# Side-chain replacements in a minibinder for a Nisaea STAS/SEC14 domain

## The starting complex

The target is a STAS/SEC14 domain-containing protein from Nisaea, and the starting design is a helical minibinder of 66 residues. All structures and binding effects described here are inferred by computation, and none has been observed experimentally.

Target sequence: MSPLDRNDPAPDAAQNFSWSIDREQKLLLIEIRDGFSDYDLLKYIPRIWEDNPEVIWCNTVVDHRGTFGPTDWTWGALEKLGKQWAEFEQGQNPGTRVAIVTDNYWLTLLVNKALGFIFPGSRFRCFKEIHPAMSWAADDEAPEED

Starting design: MSDKEFFRVFGYFIDKFAKFEGIEETLLKLADLIEKDEYDKALEVMREFAENNGYSFDEFVKDVLN

Structure prediction before any mutation:
Amino acid sequence: MSPLDRNDPAPDAAQNFSWSIDREQKLLLIEIRDGFSDYDLLKYIPRIWEDNPEVIWCNTVVDHRGTFGPTDWTWGALEKLGKQWAEFEQGQNPGTRVAIVTDNYWLTLLVNKALGFIFPGSRFRCFKEIHPAMSWAADDEAPEED
Amino acid sequence: MSDKEFFRVFGYFIDKFAKFEGIEETLLKLADLIEKDEYDKALEVMREFAENNGYSFDEFVKDVLN
């Protein structure tokens, strides 16, 4: 069941993405849809971290299957987000996993070749389906606290 | 040029040229070269595209990497 099945109205930007935290599995779940922009990326993703600092130790699944064309977010915004993450986590993230779910060849190439330069402390992997991504991200290799 | 610098140039190239005519064919060439780790050839493909559209690739790279 999608987190978006709640009755509460969402802010305008929230209709382009949703998120939840499974605290038992230490797993941050993000779903990206068409229209998710640089503004959304740089305003709302850091807000998740600020409101929920435990995400430093969470693995992440980003479900990007709901986008059907060129992204509205840019490399420049992604670089800025990487700097914000580095300032927020301050070396405490010990190599959490980030699974990206997409059929998009370009996003797959970006993930496989480039995202490690923006987020050097994280481990990225692409998947075409949500269940293998969830299994990989929920593996008990999840980073431990000190 | 390091791999990190290359991907920064590539990322900002996409940002700048995403809506230009012919970009889709150019991105397919770049994807194939990048998948094969042929980064020098990928830089030349980006240079040709930028310069055919009236932009100095040397200045573009300098701006990205400063």

On the binder's first helix, Asp3, Lys4 and Phe7 gather around target Phe117, with Phe7 also reaching Lys113 and Ala114. Binder Arg8 forms a salt bridge with target Glu79, while binder Tyr12 and Asp15 sit against the target stretch from Thr74 to Glu79.

On the second helix, Leu27, Ala31 and Ile34 cover target Tyr105, Trp106 and Leu109. Binder Glu35 hydrogen-bonds to target Tyr105, and binder Asp37, in the following loop, pairs with target Lys113. Each mutant is built from the best design so far and compared with it. Replacements are always in the binder.

## The first helix and the target's Pro70 to Glu79 stretch

The first mutant combines Arg8 to Lys, Leu27 to Val and Glu35 to Ala, and is expected to be a weaker binder. Lys8 loses the salt bridge to target Glu79, and Ala35 cannot hydrogen-bond to target Tyr105. Val27 still meets target Trp106. The lost polar contacts are plausible causes, although their effects cannot be separated.

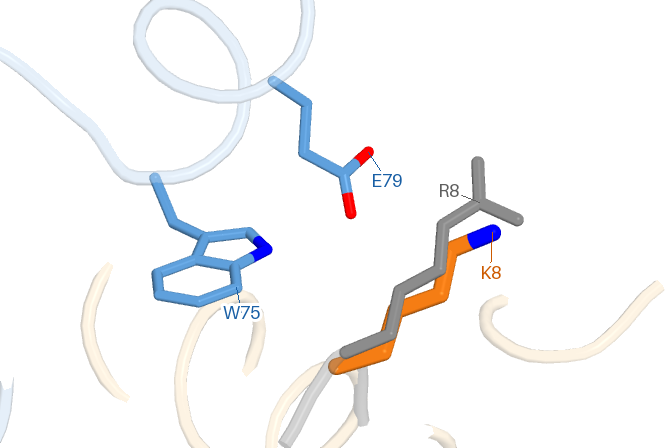
Arg8 to Lys beside target Trp75 and Glu79, with the old side chain gray, the new one orange and target residues blue. These views use one predicted model apiece and draw its polar contacts as dashes; a bond that most other predictions lack is treated as absent in the text.

Asp15 to Ala with Leu27 to Phe is expected to give a much weaker binder. Asp15 hydrogen-bonds to the backbone of target Trp75 and Gly76, at the start of a helix, where exposed amides suit a carboxylate. Ala15 has no lasting contact, and binder Tyr12 also lets go of target Glu79. Phe27 stays against target Trp106, but its bulk may share the blame.

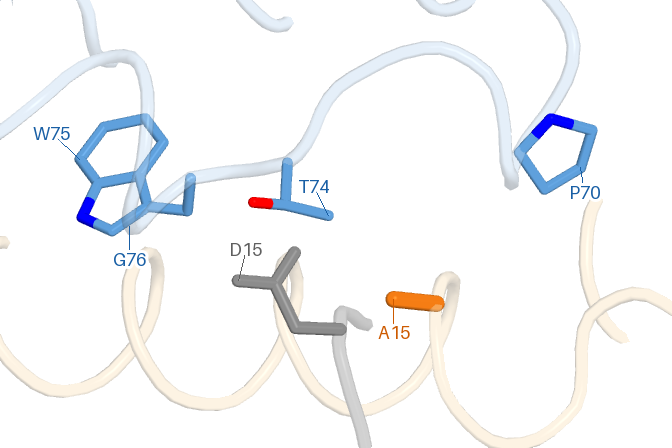
Asp15 to Ala near target Thr74, Trp75 and Gly76.

With Ile14 to Lys, Ala18 to Gly and Asp63 to Asn, the design is expected to be a stronger binder. Ile14 has no stable contact, whereas Lys14 lies along target Pro70 and Trp73 and hydrogen-bonds to their backbone. Its long chain and terminal amine suit a loop with exposed carbonyls, making it the likeliest contributor, though it is not tested alone. Gly18 only grazes target Thr71, and Asn63 is off the interface. The backbone of binder Glu35 also gains a hydrogen bond to target Lys113. This mutant becomes the best design so far.

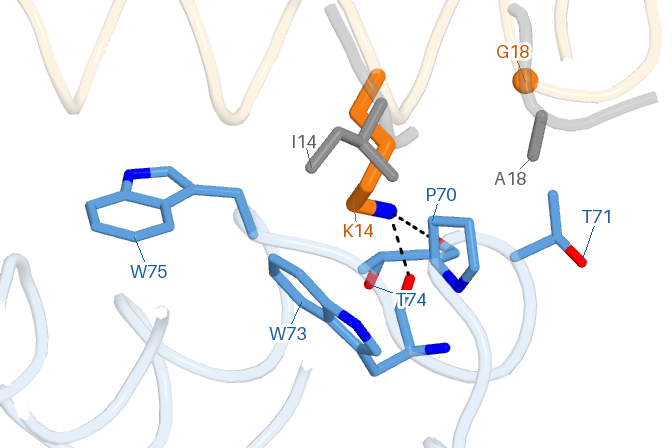
Ile14 to Lys and Ala18 to Gly beside target Pro70, Thr71 and Trp73.

Lys4 to Tyr is expected to leave binding about the same. The ring rests on target Phe117 as the lysine's hydrocarbon chain does, so either apparently provides enough cover. Lys4 is retained.

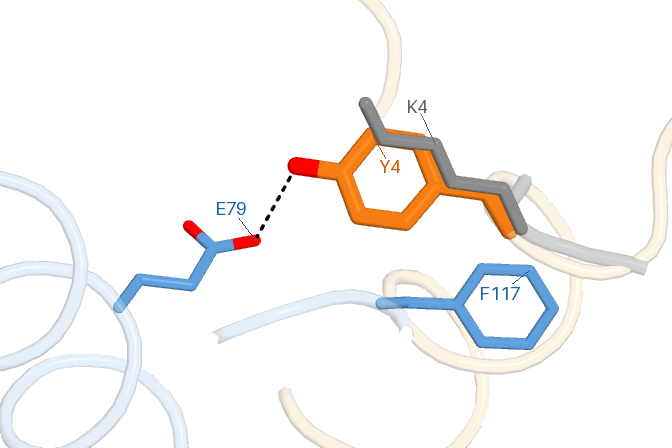
Lys4 to Tyr with target Glu79 and Phe117.

For Tyr12 to Leu, the expectation is a binder of similar strength. Leucine keeps the contact with target Trp75 but gives up those with Gly76 and Glu79, including the hydrogen bond. This suggests that nonpolar contact with the tryptophan is the position's main contribution. Tyr12 stays.

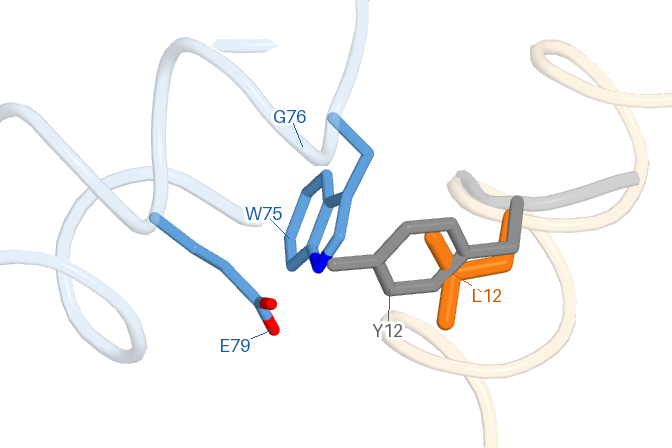
Tyr12 to Leu near target Trp75, Gly76 and Glu79.

## Where the two helices meet the target's aromatic residues

The mutant carrying Phe10 to Asp and Leu28 to Glu is expected to be a far weaker binder. Both original residues only skim target Trp106, and the mutant cannot be placed reliably on the target, so its contacts are unknown. Putting acids in place of two hydrophobic side chains may disturb the binder's own packing or bring charge too near a nonpolar surface.

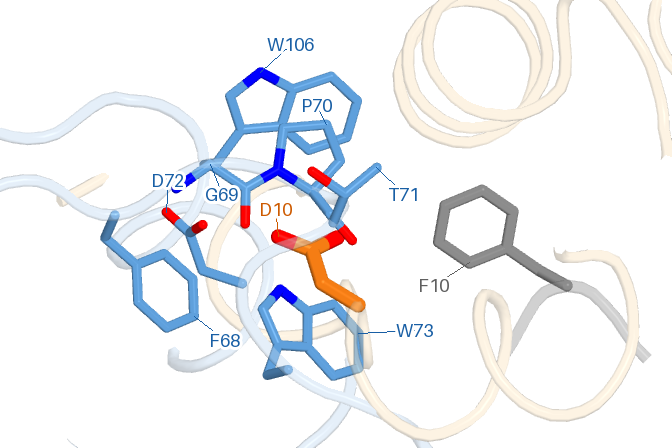
Phe10 to Asp, with the mutant overlaid on the earlier design's pose, near target Pro70, Trp73 and Trp106.

Together, Lys4 to Arg, Tyr12 to Asn and Asp32 to Asn are expected to make a much weaker binder. The short, polar Asn12 no longer holds target Trp75, Gly76 or Glu79, and binder Arg8 loses its salt bridge. Asn32 gives up a marginal contact with target Tyr105. New interactions, including an Arg4 hydrogen bond to the backbone of target Phe117, apparently do not compensate. Position 12 is the leading suspect, as the tolerated leucine kept hold of the target's Trp75.

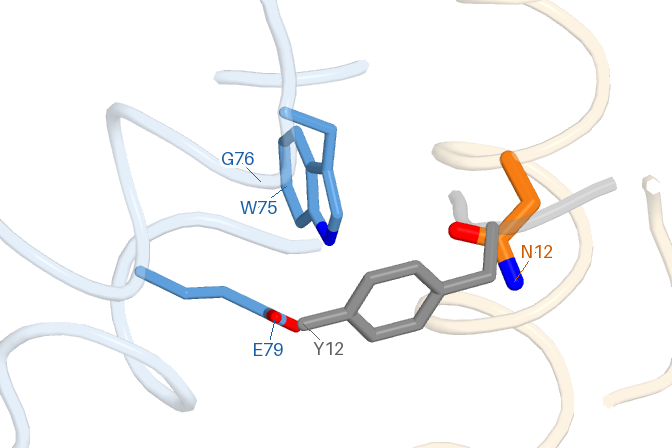
Tyr12 to Asn beside target Trp75, Gly76 and Glu79.

Gly18 to Ala with Ala31 to Phe is expected to yield an about equally strong binder. Ala18 remains at the fringe of target Thr71. Phe31 keeps contact with target Tyr105 and Trp106 and extends to Leu109, but the position's backbone hydrogen bond to Tyr105 disappears. There seems to be room for a ring, with no net benefit in this pairing, and neither replacement is kept.

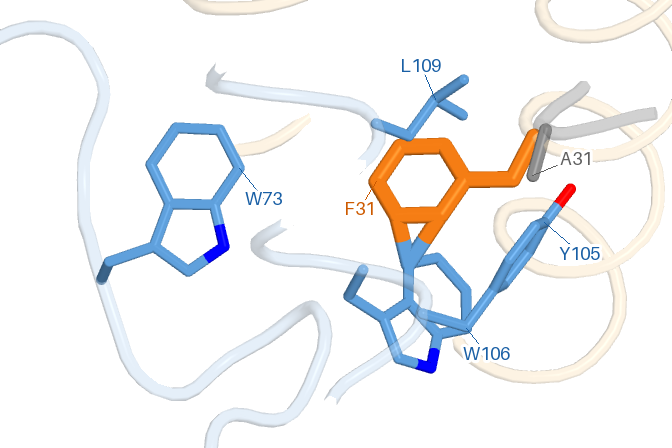
Ala31 to Phe among target Tyr105, Trp106 and Leu109.

## The patch around target Phe117

Phe7 to Ile is expected to produce a weaker binder. Isoleucine touches target Trp75, Ala114 and Phe117 but not Lys113, and binder Asp3 loses contact with target Phe117. A broad, flat ring probably fills this site better than a shorter, branched side chain.

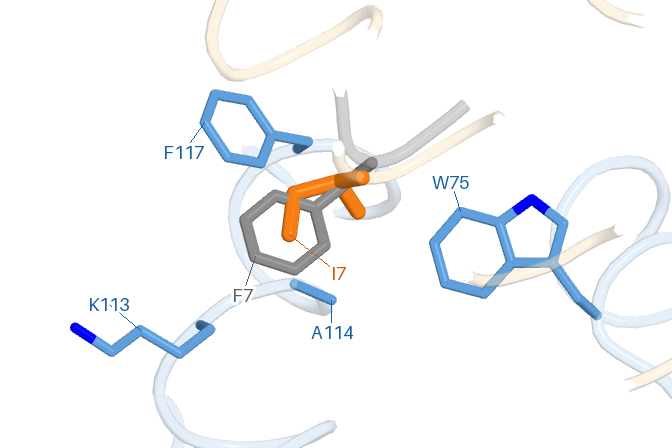
Phe7 to Ile amid target Trp75, Lys113, Ala114 and Phe117.

Changing Lys4 to Glu is also expected to give a weaker binder. Contact with target Phe117 persists, although the distant bond from the binder's Glu35 backbone to target Lys113 is lost. Since neutral tyrosine is tolerated here, the likelier difficulty is added negative charge against a target that is acidic overall.

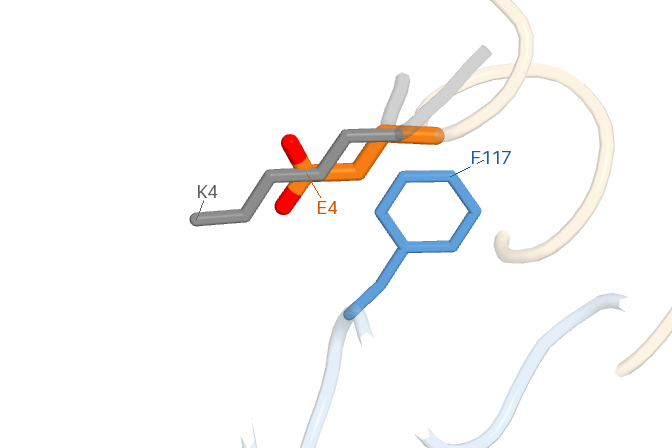
Lys4 to Glu next to target Phe117.

A mutant with Lys4 to Ile, Lys14 to Val and Leu27 to Phe is expected to be a far weaker binder. Ile4 still meets target Phe117. Val14 touches target Trp106 but cannot make the lysine's hydrogen bonds to target Pro70 and Trp73. Phe27 keeps target Trp106 while losing Pro70, and binder Glu35 loses its bonds to target Tyr105 and Lys113. Release of the target loop may explain the drop, though both mutants containing Phe27 fare poorly.

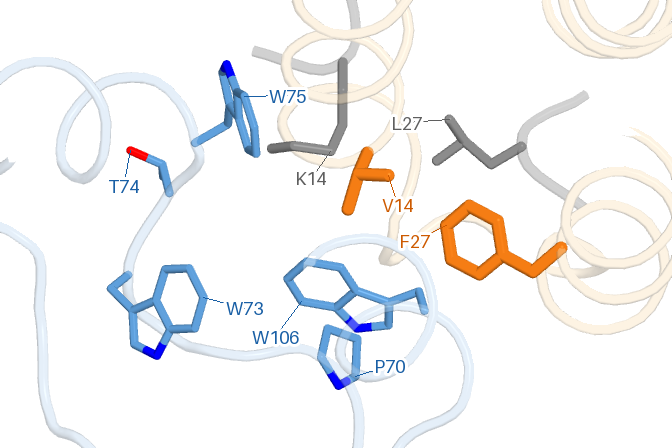
Lys14 to Val and Leu27 to Phe near target Pro70, Trp73 and Trp106.

## The second helix and neighboring positions

Asp32 to Lys is expected to make a stronger binder, and this mutant becomes the best design so far. The contacts do not explain the gain: either residue merely brushes target Tyr105, and the binder's Glu35 backbone bond to target Lys113 is lost. Better charge complementarity with the acidic target is one possibility.

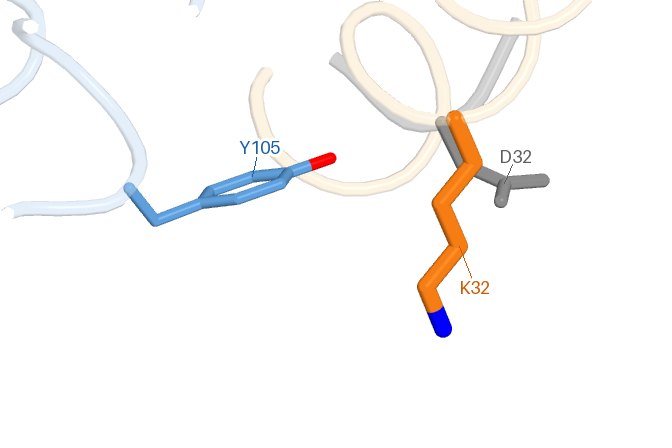
Asp32 to Lys beside target Tyr105.

Pairing Gly18 to Thr with Ala31 to Asp is expected to result in a much weaker binder. Asp31 meets target Tyr105 and Leu109 but loses Trp106, and a carboxylate is probably costly in this largely nonpolar patch. Thr18 makes no persistent contact, while binder Lys14 shifts from target Pro70 toward Trp106. Either replacement could be responsible.

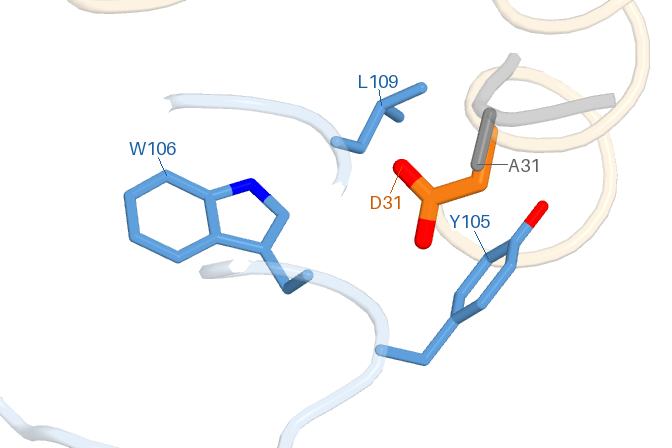
Ala31 to Asp against target Tyr105, Trp106 and Leu109.

The combination of Tyr12 to Lys, Lys14 to Met and Glu21 to Pro is expected to be a far weaker binder. Lys12 hardly reaches target Trp75, Gly76 or Glu79, and Met14, lacking an amine, loses the hold on target Pro70. Binder Phe7 and Leu27 also slip from target Trp75 and Pro70, respectively. Pro21 has no steady contact but could alter the binder's loop, so the causes remain entangled.

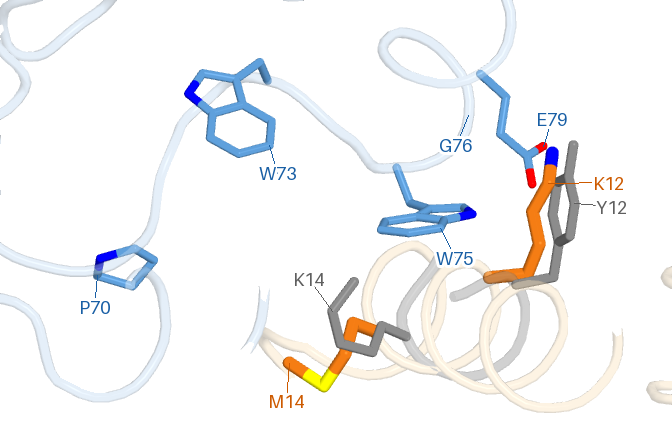
Tyr12 to Lys and Lys14 to Met near target Pro70, Trp73, Trp75 and Glu79.

With Tyr12 to Asn, Ala31 to Leu and Lys32 to Arg, the mutant is expected to be a much weaker binder. No dependable bound arrangement emerges. Asn12 also appears in an earlier poor mutant, whereas position 31 has accommodated a larger hydrophobic residue, so suspicion falls tentatively on lost cover for target Trp75.

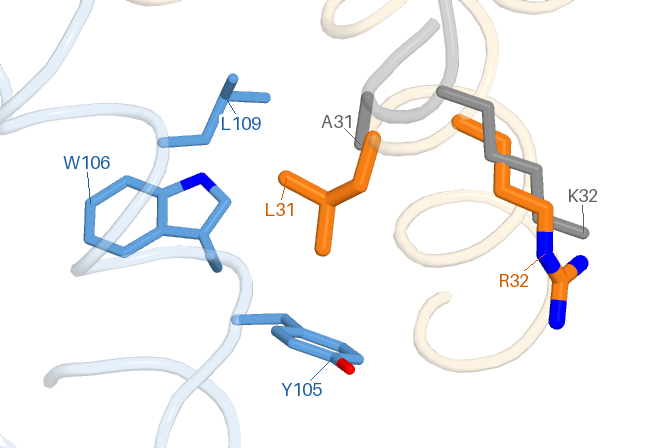
Ala31 to Leu and Lys32 to Arg near target Tyr105, Trp106 and Leu109.

Ile23 to Ala with Asn66 to Ser is expected to give a stronger binder, and both replacements are kept. Neither position has a lasting target contact before or after. Elsewhere, binder Lys19 settles against target Thr71, and the binder's Glu35 backbone regains its bond to target Lys113. A small adjustment of the binder's fold could be involved, but the contacts do not establish a cause.

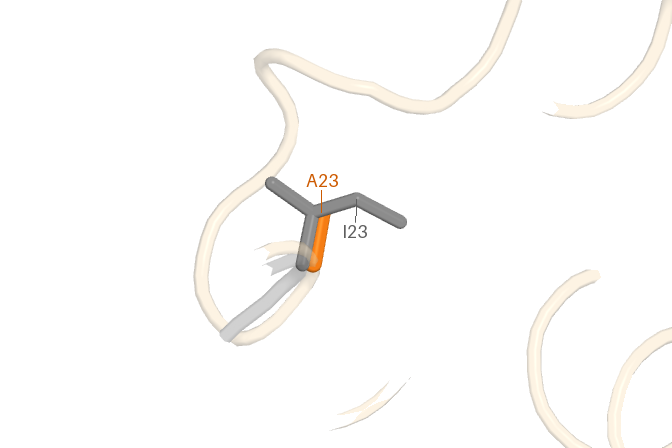
Ile23 to Ala, with no target residue close enough to be drawn.

## The resulting interface

The best design overall carries Ile14 to Lys, Ala18 to Gly, Ile23 to Ala, Asp32 to Lys, Asp63 to Asn and Asn66 to Ser. It is expected to be a much stronger binder than the starting design, and its interface is predicted with confidence.

Final design: MSDKEFFRVFGYFKDKFGKFEGAEETLLKLAKLIEKDEYDKALEVMREFAENNGYSFDEFVKNVLS

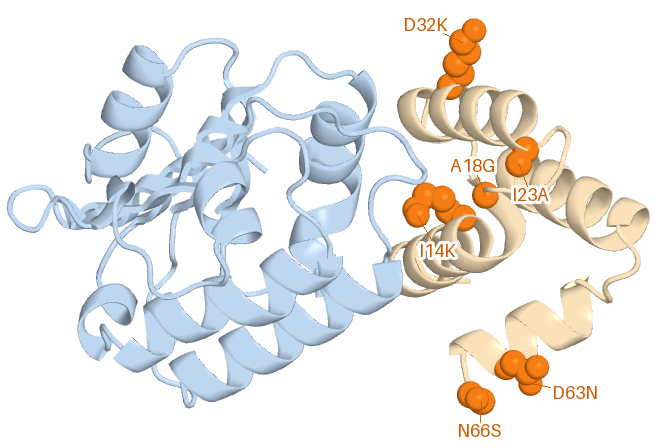
The final complex, with the target pale blue, the binder pale orange and side chains that differ from the start as orange spheres.

The predictions favor nonpolar cover for the target's aromatic residues. That means an aromatic ring at binder position 7 against target Phe117, tyrosine or leucine at 12 against target Trp75, and Leu27 with alanine or phenylalanine at 31 against target Trp106.

They also favor polar groups that engage the target's backbone: binder Lys14 at target Pro70 and Trp73, and binder Asp15 at target Trp75 and Gly76. Binder Arg8 and Glu35 appear worth keeping for target Glu79 and Tyr105, and lysine is preferred to aspartate at binder position 32.

The clearest predicted liabilities in the binder are glutamate at 4 and isoleucine at 7. Evidence from combined replacements also argues against acids at 10, 28 and 31, asparagine or lysine at 12, phenylalanine at 27, and nonpolar substitutes for Lys14 or Asp15.